Nanobody design against an IS200/IS605 family transposase

The surface this nanobody covers, on an IS200/IS605 family transposase from Nostocales, consists of one face of a helix, a short loop and the strand that follows. It mixes hydrophobic side chains with polar and charged ones. All structures here are computed, as is every verdict on whether a mutation helps, harms or leaves binding unchanged; nothing is measured.

Target sequence: MQPLYNHYSDAIGLVSVHLIWMTYGHERIFGESALLKQQCIKVFQTVADDKKWMIKALEISPDQVYLQIEYDHHHSIAQVVKAFQGRSCRILRREFPELRRLPNLWRPSYIFDTTGKVSTAFVSDYSQTSS

Starting nanobody: QVQLQESGGGLVQAGGSLRLSCAASGSLFVIQGMGWYRQAPGKLRELVAAIRSNGDINYADSVKGRFTISRDNAKNTVYLQMNSLKAEDTAVYYCNARALTVSGVEDYWGQGTQVTVSS

Modelled complex:
């Protein structure tokens, strides 16, 4: 499947990352709470909207978050993670005060993977236009 | 689960106008984007217009300047104003919504509404 590239003023490309991170201490805070999950999803979408990023995939397990994010070449992976974790930690702990018993909502580490392939058809077309 | 309710299709003379609407309803979802696709007999379904939750809008080249997509965020409803309609706009128009739910990111489709442009 050929990827759909984004067009910027001085670049054409696709930047995507798969992210996994855990709750602090592996606490099962998202157990059976549909309300907490829904608010988390809402916060993540608000972050993505504000940054002009796209959530491509999302799974919220009791003690784990998986996200696939398409973002842009002006941001690092660390900045993407901080944007989602930072805002969600602040908002969720404000709206669900029981979460303040934890020193943080999230474990301070994460897994990322950016595996992807460049479209050979696109490179050929781009090379032909030159300069 | 998300359900889409479409309305506004029908028969119209060339040069006329129609307005389509589509409302998303359900529980425990956040709309990531909504839009309209169309499919004429014997052709592949194609994008007509889409609007993302961040405000970005895309139009197919064939409808730019004639169609306008808009959204009412409070109602999770998308509208397609179709002006200067041509015979080639005849197709079944499908509402699409991409939503985040507890099951992840999913696409939802309406049942389609026929738009027929007569000369």
């Amino acid at each position: 499947m050929q990827p759909l590239y984004n067009h910027y003023s001085d670049a054409i490309g696709l930047v995507s990352v798969h992210l996994i991170w855990m709750t602090y201490g592996h606490e099962r805070i998202f157990g059976e709470s549909a309300l907490l999950k829904q608010q988390c999803i809402k916060v993540f979408q608000t972050v993505a909207d504000d940054k002009k990023w796209m959530i491509k995939a999302l799974e919220i397990s009791p003690d784990q978050v998986y996200l696939q994010i398409e973002y842009d070449h002006h941001h690092s992976i660390a900045q993407v993670v901080k944007a989602f974790q930072g805002r969600s930690c602040r908002i969720l702990r404000r709206e669900f005060p029981e979460l303040r018993r934890l020193p943080n909502l999230w474990r301070p580490s994460y897994i990322f993977d950016t595996t992807g392939k460049v479209s050979t058809a696109f490179v050929s077309d781009y090379s032909q236009t030159s300069s | 689960q998300v359900q889409l309710q479409e309305s506004g299709g029908g028969l119209v003379q060339a040069g006329g106008s129609l307005r389509l609407s589509c409302a998303a309803s359900g529980s425990l979802f956040v709309i990531q984007g909504m839009g309209w696709y169309r499919q004429a007999p014997g052709k592949l379904r194609e994008l007509v217009a889409a609007i993302r939750s961040n405000g970005d809008i895309n139009y197919a080249d064939s409808v730019k300047g004639r169609f306008t997509i808009s959204r009412d965020n409070a109602k999770n409803t998308v509208y397609l104003q179709m002006n200067s309609l041509k015979a080639e706009d005849t197709a079944v128009y499908y509402c699409n919504a991409r939503a985040l739910t507890v099951s992840g990111v999913e696409d939802y489709w309406g049942q389609g509404t026929q738009v027929t442009v007569s000369s």

Numbering is sequential along each chain and follows no antibody scheme. At the start, the binder's CDR1 lays Leu28 and Val30 against the target helix, while Gln32 hydrogen bonds to target Gln45 and the backbone of target Ile55. CDR2 covers target Gln45, Asp49, Lys52 and Met54. In CDR3, Leu100 rests on target Ile41, Ile55 and Leu58, and Arg98 sits near the like charge of target Lys56. Each step mutates the incumbent, the best design so far.

The first step puts lysine in place of Gly33, a CDR1 residue with no stable target contact. The modelled interaction gets stronger, and this design becomes the incumbent. Lys33 makes no lasting contact either, though binder Val105 now meets target Ile55 and binder Arg52 leaves target Met54. The effect may be indirect, through loop shape, but the contacts do not explain it.

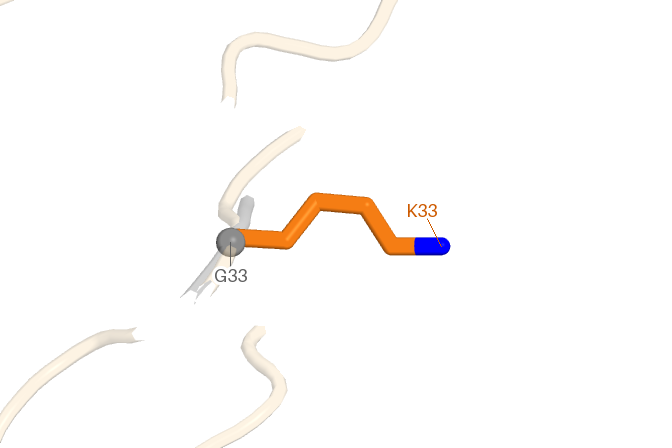
Lysine (orange) in place of binder Gly33 (gray), with no target residue, otherwise shown in blue, near enough to draw. These views use one predicted model apiece and draw its polar contacts as dashes; the description keeps to bonds found in a majority of the models.

Next comes methionine in place of Val30 in CDR1, where valine lies against target Ile41, Lys42 and Gln45. This weakens the modelled interaction, so valine stays. Methionine keeps target Lys42 and Gln45 but misses Ile41, while binder Arg52 regains target Met54. A short, branched side chain probably fits the helix better than a long, flexible one.

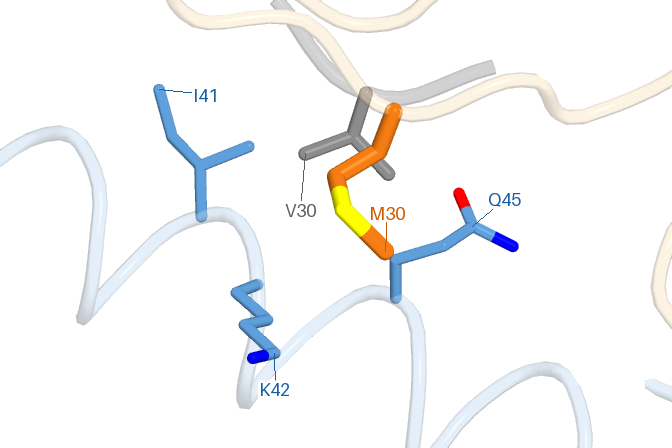
Methionine in place of binder Val30, with target Ile41, Lys42 and Gln45.

In CDR2, the third step tries methionine in place of Asn54, which leans on target Asp49. The modelled interaction is weaker, and the mutation is dropped. Methionine still reaches Asp49, but the salt bridge between binder Asp56 and target Lys52 disappears. The small, polar asparagine may support a turn that positions Asp56.

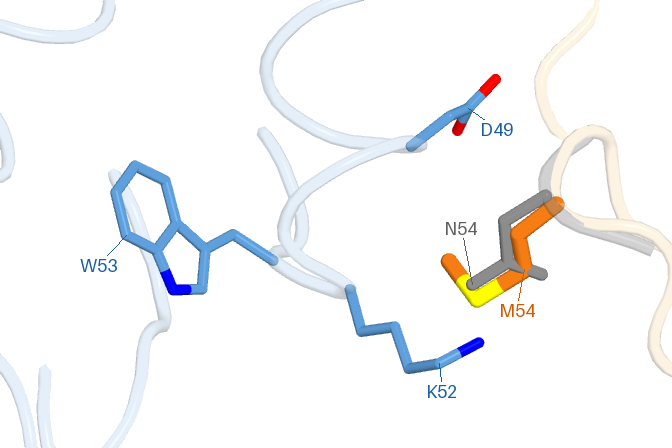
Methionine in place of binder Asn54, with target Asp49, Lys52 and Trp53.

The fourth step combines three CDR3 mutations: leucine in place of Thr101, isoleucine in place of Val105 and arginine in place of Glu106. Thr101 grazes target Ile41 and Leu58, Val105 lies along target Ile55, Lys56 and Ala57, and Glu106 has no regular partner on the target. Together they strengthen the modelled interaction, and all three are carried forward. Leu101 only brushes target Ile41, Ile105 covers the same residues as valine, and Arg106 finds no stable contact. Binder Arg52 also returns to target Met54. Fuller packing against the strand or the change in charge could contribute, but this step cannot apportion the credit.

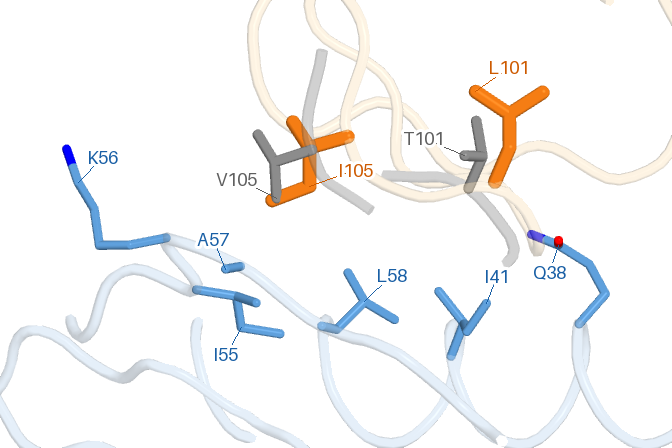
Isoleucine in place of binder Val105 and leucine in place of Thr101, with target Gln38, Ile41, Ile55, Lys56, Ala57 and Leu58.

Serine in place of Leu100 follows, at a CDR3 position that contacts target Ile41, Gln45 and Ile55 in the incumbent. The modelled interaction becomes far weaker, and leucine is retained. The variant cannot be placed reliably on the target, so its contacts are unknown. Leucine spans hydrophobic side chains from both helix and strand, which a small, polar serine is unlikely to do.

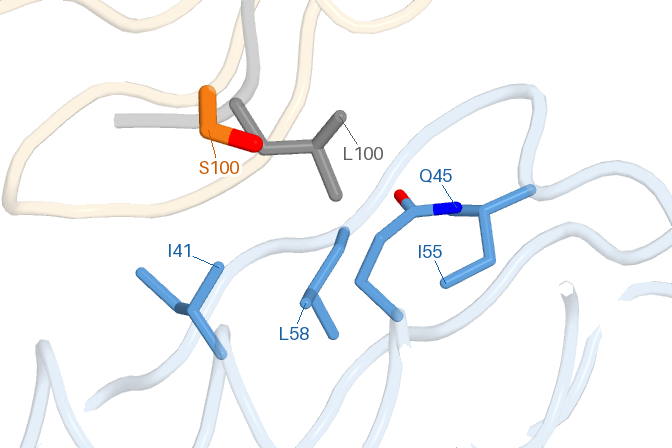
Serine in place of binder Leu100, with target Ile41, Gln45, Ile55 and Leu58.

The sixth step sets serine in place of Arg52 in CDR2. The arginine hydrogen bonds to the backbone of target Trp53 and lies against target Met54. The result is a much weaker modelled interaction, and the incumbent stands. Serine holds no consistent contact, presumably because it lacks the reach that lets arginine offer both a packing surface and a distant hydrogen bond donor.

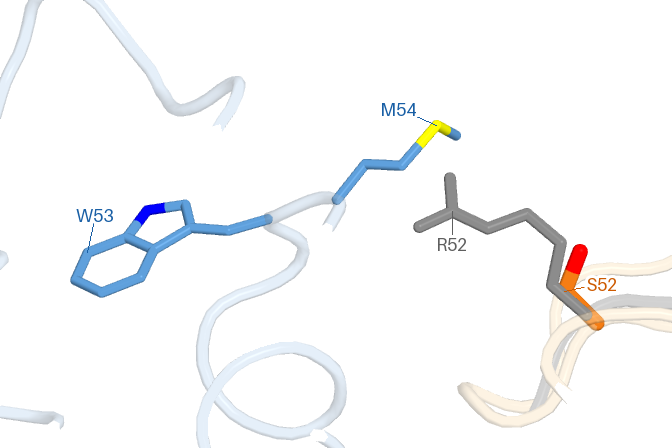
Serine in place of binder Arg52, with target Trp53 and Met54.

Back in CDR1, proline goes in place of Phe29, which only skims target Gln38. The modelled interaction weakens, so phenylalanine remains. Proline has no stable target contact, and other contacts shift. Binder Leu28 leaves target Gln38, binder Gln32 loses its hydrogen bond to target Gln45, and binder Asn54 trades packing against target Lys52 for a hydrogen bond to the backbone of target Asp49. Proline's constrained backbone, or the loss of the aromatic ring, may reshape the loop.

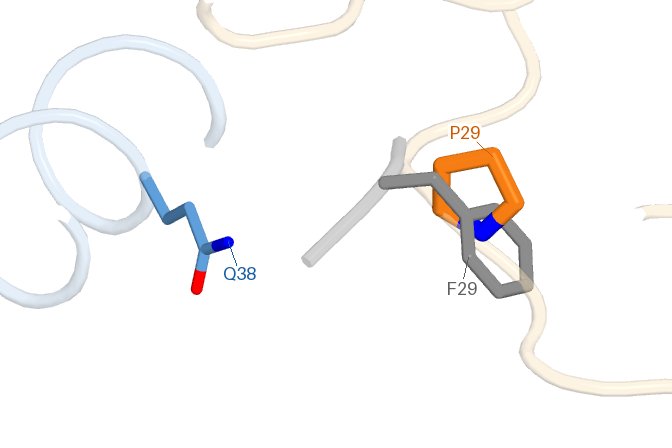
Proline in place of binder Phe29, with target Gln38.

One position earlier, the eighth step tests threonine in place of Leu28, whose partner is target Gln38. The modelled interaction comes out weaker, and threonine is not kept. It still touches Gln38, but binder Gln32 no longer packs against target Gln45. The smaller, more polar side chain probably offers the helix less hydrophobic surface.

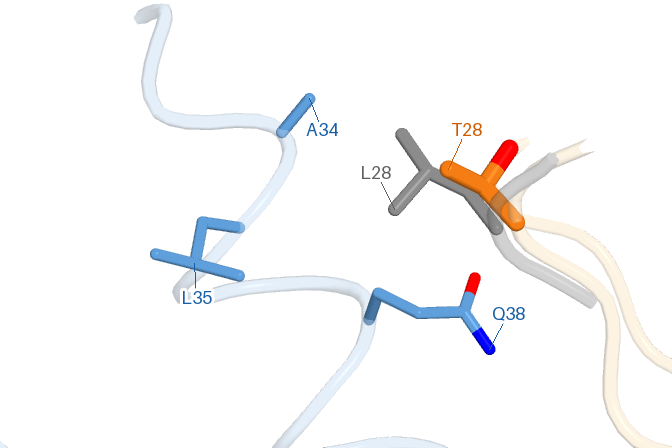
Threonine in place of binder Leu28, with target Ala34, Leu35 and Gln38.

The ninth step puts asparagine in place of Leu100, the CDR3 residue resting on target Ile41, Gln45 and Ile55. This makes the modelled interaction far weaker and leaves the incumbent unchanged. No trustworthy bound arrangement emerges. Asparagine is close to leucine in size but polar, so, taken with serine, it suggests that this position needs hydrophobic character and that bulk alone is insufficient.

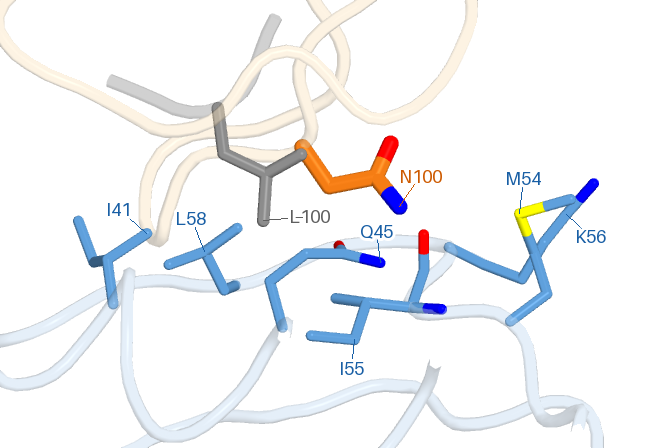
Asparagine in place of binder Leu100, overlaid on the earlier design's pose, with target Ile41, Gln45, Met54, Ile55, Lys56 and Leu58.

Three CDR2 mutations then arrive together: lysine in place of Arg52, alanine in place of Ser53 and asparagine in place of Asp56. Arg52 engages target Met54 and the Trp53 backbone, Ser53 hydrogen bonds to target Gln45 and Asp49, and Asp56 pairs with target Lys52. The modelled interaction gets much weaker, and none is adopted. The variant's placement is too uncertain to read contacts from. Although each swap looks mild, they remove a guanidinium group, a hydroxyl and a negative charge, all used at the interface. Any or all of these losses could be responsible.

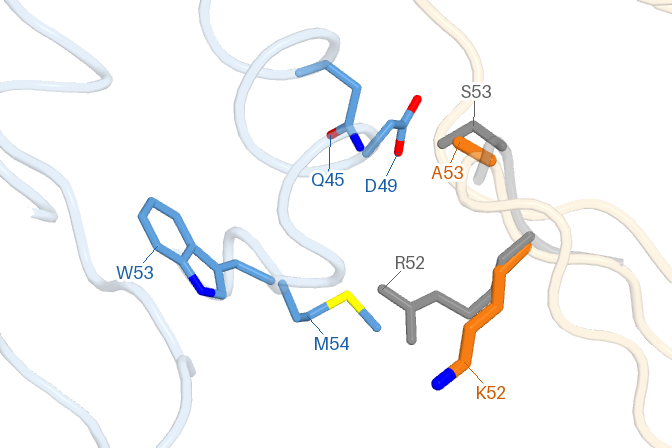
Lysine in place of binder Arg52 and alanine in place of Ser53, overlaid on the earlier design's pose, with target Gln45, Asp49, Trp53 and Met54.

The eleventh step introduces serine in place of Asp56, the CDR2 residue that forms the salt bridge with target Lys52. A far weaker modelled interaction results, so aspartate stays. Serine makes no dependable contact. Binder Arg52 also loses its hydrogen bond to the target Trp53 backbone, and packing lapses between binder Asn54 and target Lys52 and between binder Leu100 and target Ile55. The charge pair appears to help seat the binder well beyond its own position.

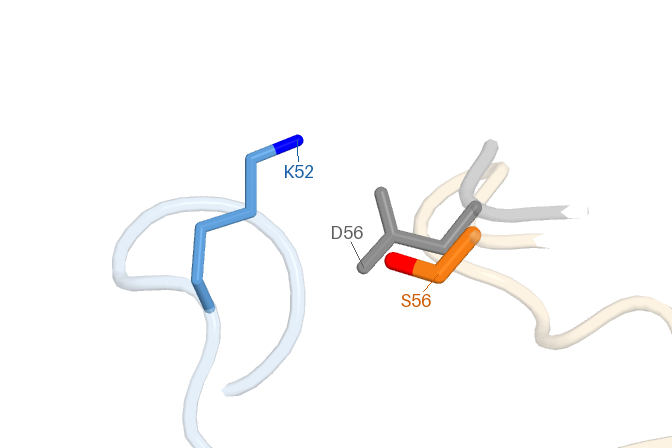
Serine in place of binder Asp56, with target Lys52.

Phenylalanine in place of Leu28 is next, where the CDR1 leucine lies against target Gln38. The modelled interaction grows stronger, and Phe28 joins the incumbent. The ring keeps Gln38 and extends to target Ile41 and Lys42. A larger hydrophobic side chain likely covers more of the helix, a reading that also fits the result with threonine.

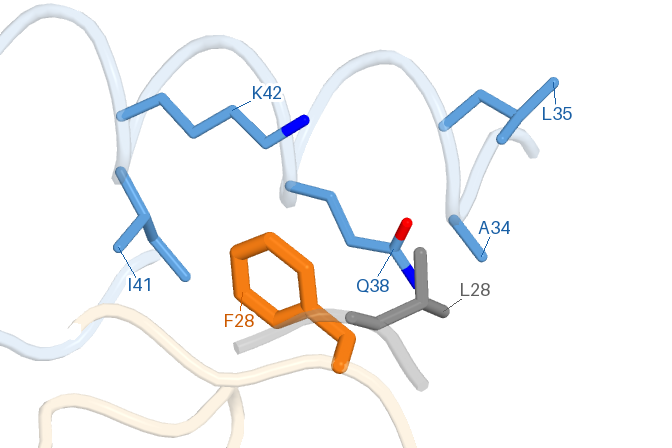
Phenylalanine in place of binder Leu28, with target Ala34, Leu35, Gln38, Ile41 and Lys42.

The thirteenth step tries tyrosine in place of Ser53, the CDR2 residue hydrogen bonded to target Gln45 and Asp49. The modelled interaction weakens sharply, and serine is kept. Tyrosine leans on Asp49 but forms neither bond, and binder Asn54 loses both its packing and its backbone hydrogen bond with target Lys52. The ring probably carries the hydroxyl too far out and crowds the loop.

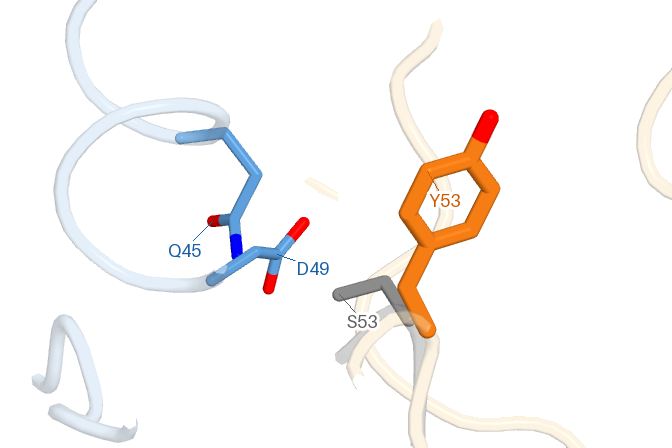
Tyrosine in place of binder Ser53, with target Gln45 and Asp49.

Glutamate in place of Asp56 then lengthens the CDR2 partner of target Lys52 by one methylene group. The modelled interaction gets weaker, and the incumbent is unchanged. Glutamate makes only glancing contact with Lys52, without the salt bridge. The setback is smaller than with serine, suggesting that charge helps but that side chain length matters too.

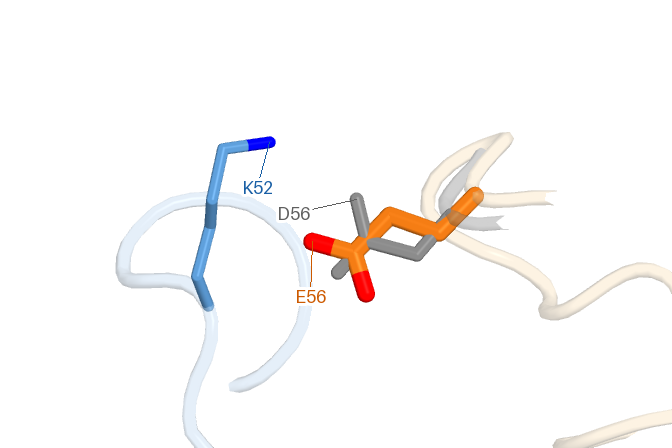
Glutamate in place of binder Asp56, with target Lys52.

The fifteenth step puts threonine in place of Leu101, restoring the starting CDR3 residue where leucine lightly touches target Ile41. The modelled interaction is about the same, and the incumbent keeps leucine. Threonine brushes Ile41 just as lightly, and binder Gln32 gains contact with target Met54. The earlier CDR3 gain therefore probably owes more to Ile105, Arg106 or both, although neither is tested alone.

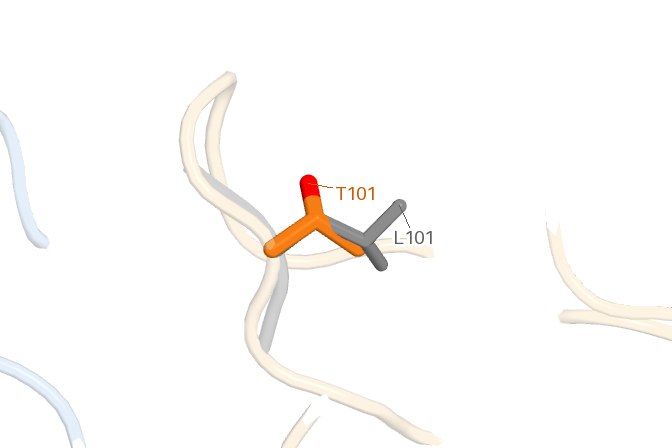
Threonine in place of binder Leu101, with no target residue near enough to draw.

The best design overall is the incumbent from the twelfth step, carrying Phe28, Lys33, Leu101, Ile105 and Arg106. Its modelled interaction is far stronger than the starting nanobody's, and its interface is predicted with confidence.

Final nanobody: QVQLQESGGGLVQAGGSLRLSCAASGSFFVIQKMGWYRQAPGKLRELVAAIRSNGDINYADSVKGRFTISRDNAKNTVYLQMNSLKAEDTAVYYCNARALLVSGIRDYWGQGTQVTVSS

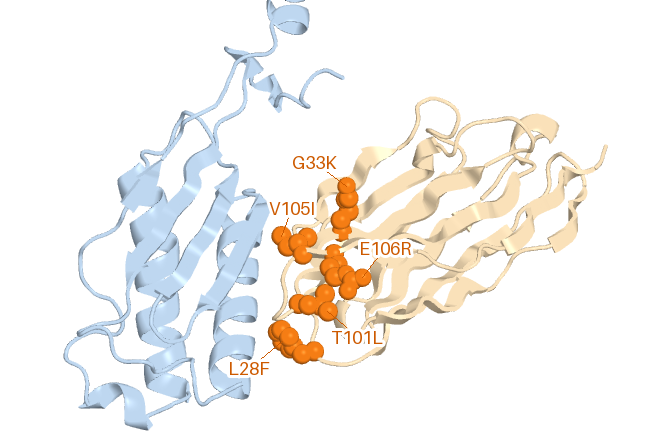
The final complex, with the target pale blue, the binder pale orange and side chains that differ from the start as orange spheres.

Along the target helix, the predictions favor hydrophobic cover from the binder: a large ring at position 28 over target Gln38, Ile41 and Lys42, a compact valine at 30, and leucine at 100 against target Ile41. In the final model, binder Val102 also meets target Lys37, binder Ile105 lies on target Ile55 and Lys56, and binder Gln32 and Arg98 hydrogen bond to the target Ile55 backbone, though no step isolates these contributions. Binder Lys33 is favored without a clear contact to explain it.

Around the target loop, the predictions favor closely fitted polar groups in CDR2: arginine at 52 for target Trp53 and Met54, serine at 53 for target Gln45 and Asp49, asparagine at 54, and aspartate at 56 for target Lys52. They argue against polar residues at binder position 100, threonine at 28, proline at 29, methionine at 30 or 54, a short side chain at 52, bulk at 53, and removing or extending the acid at 56.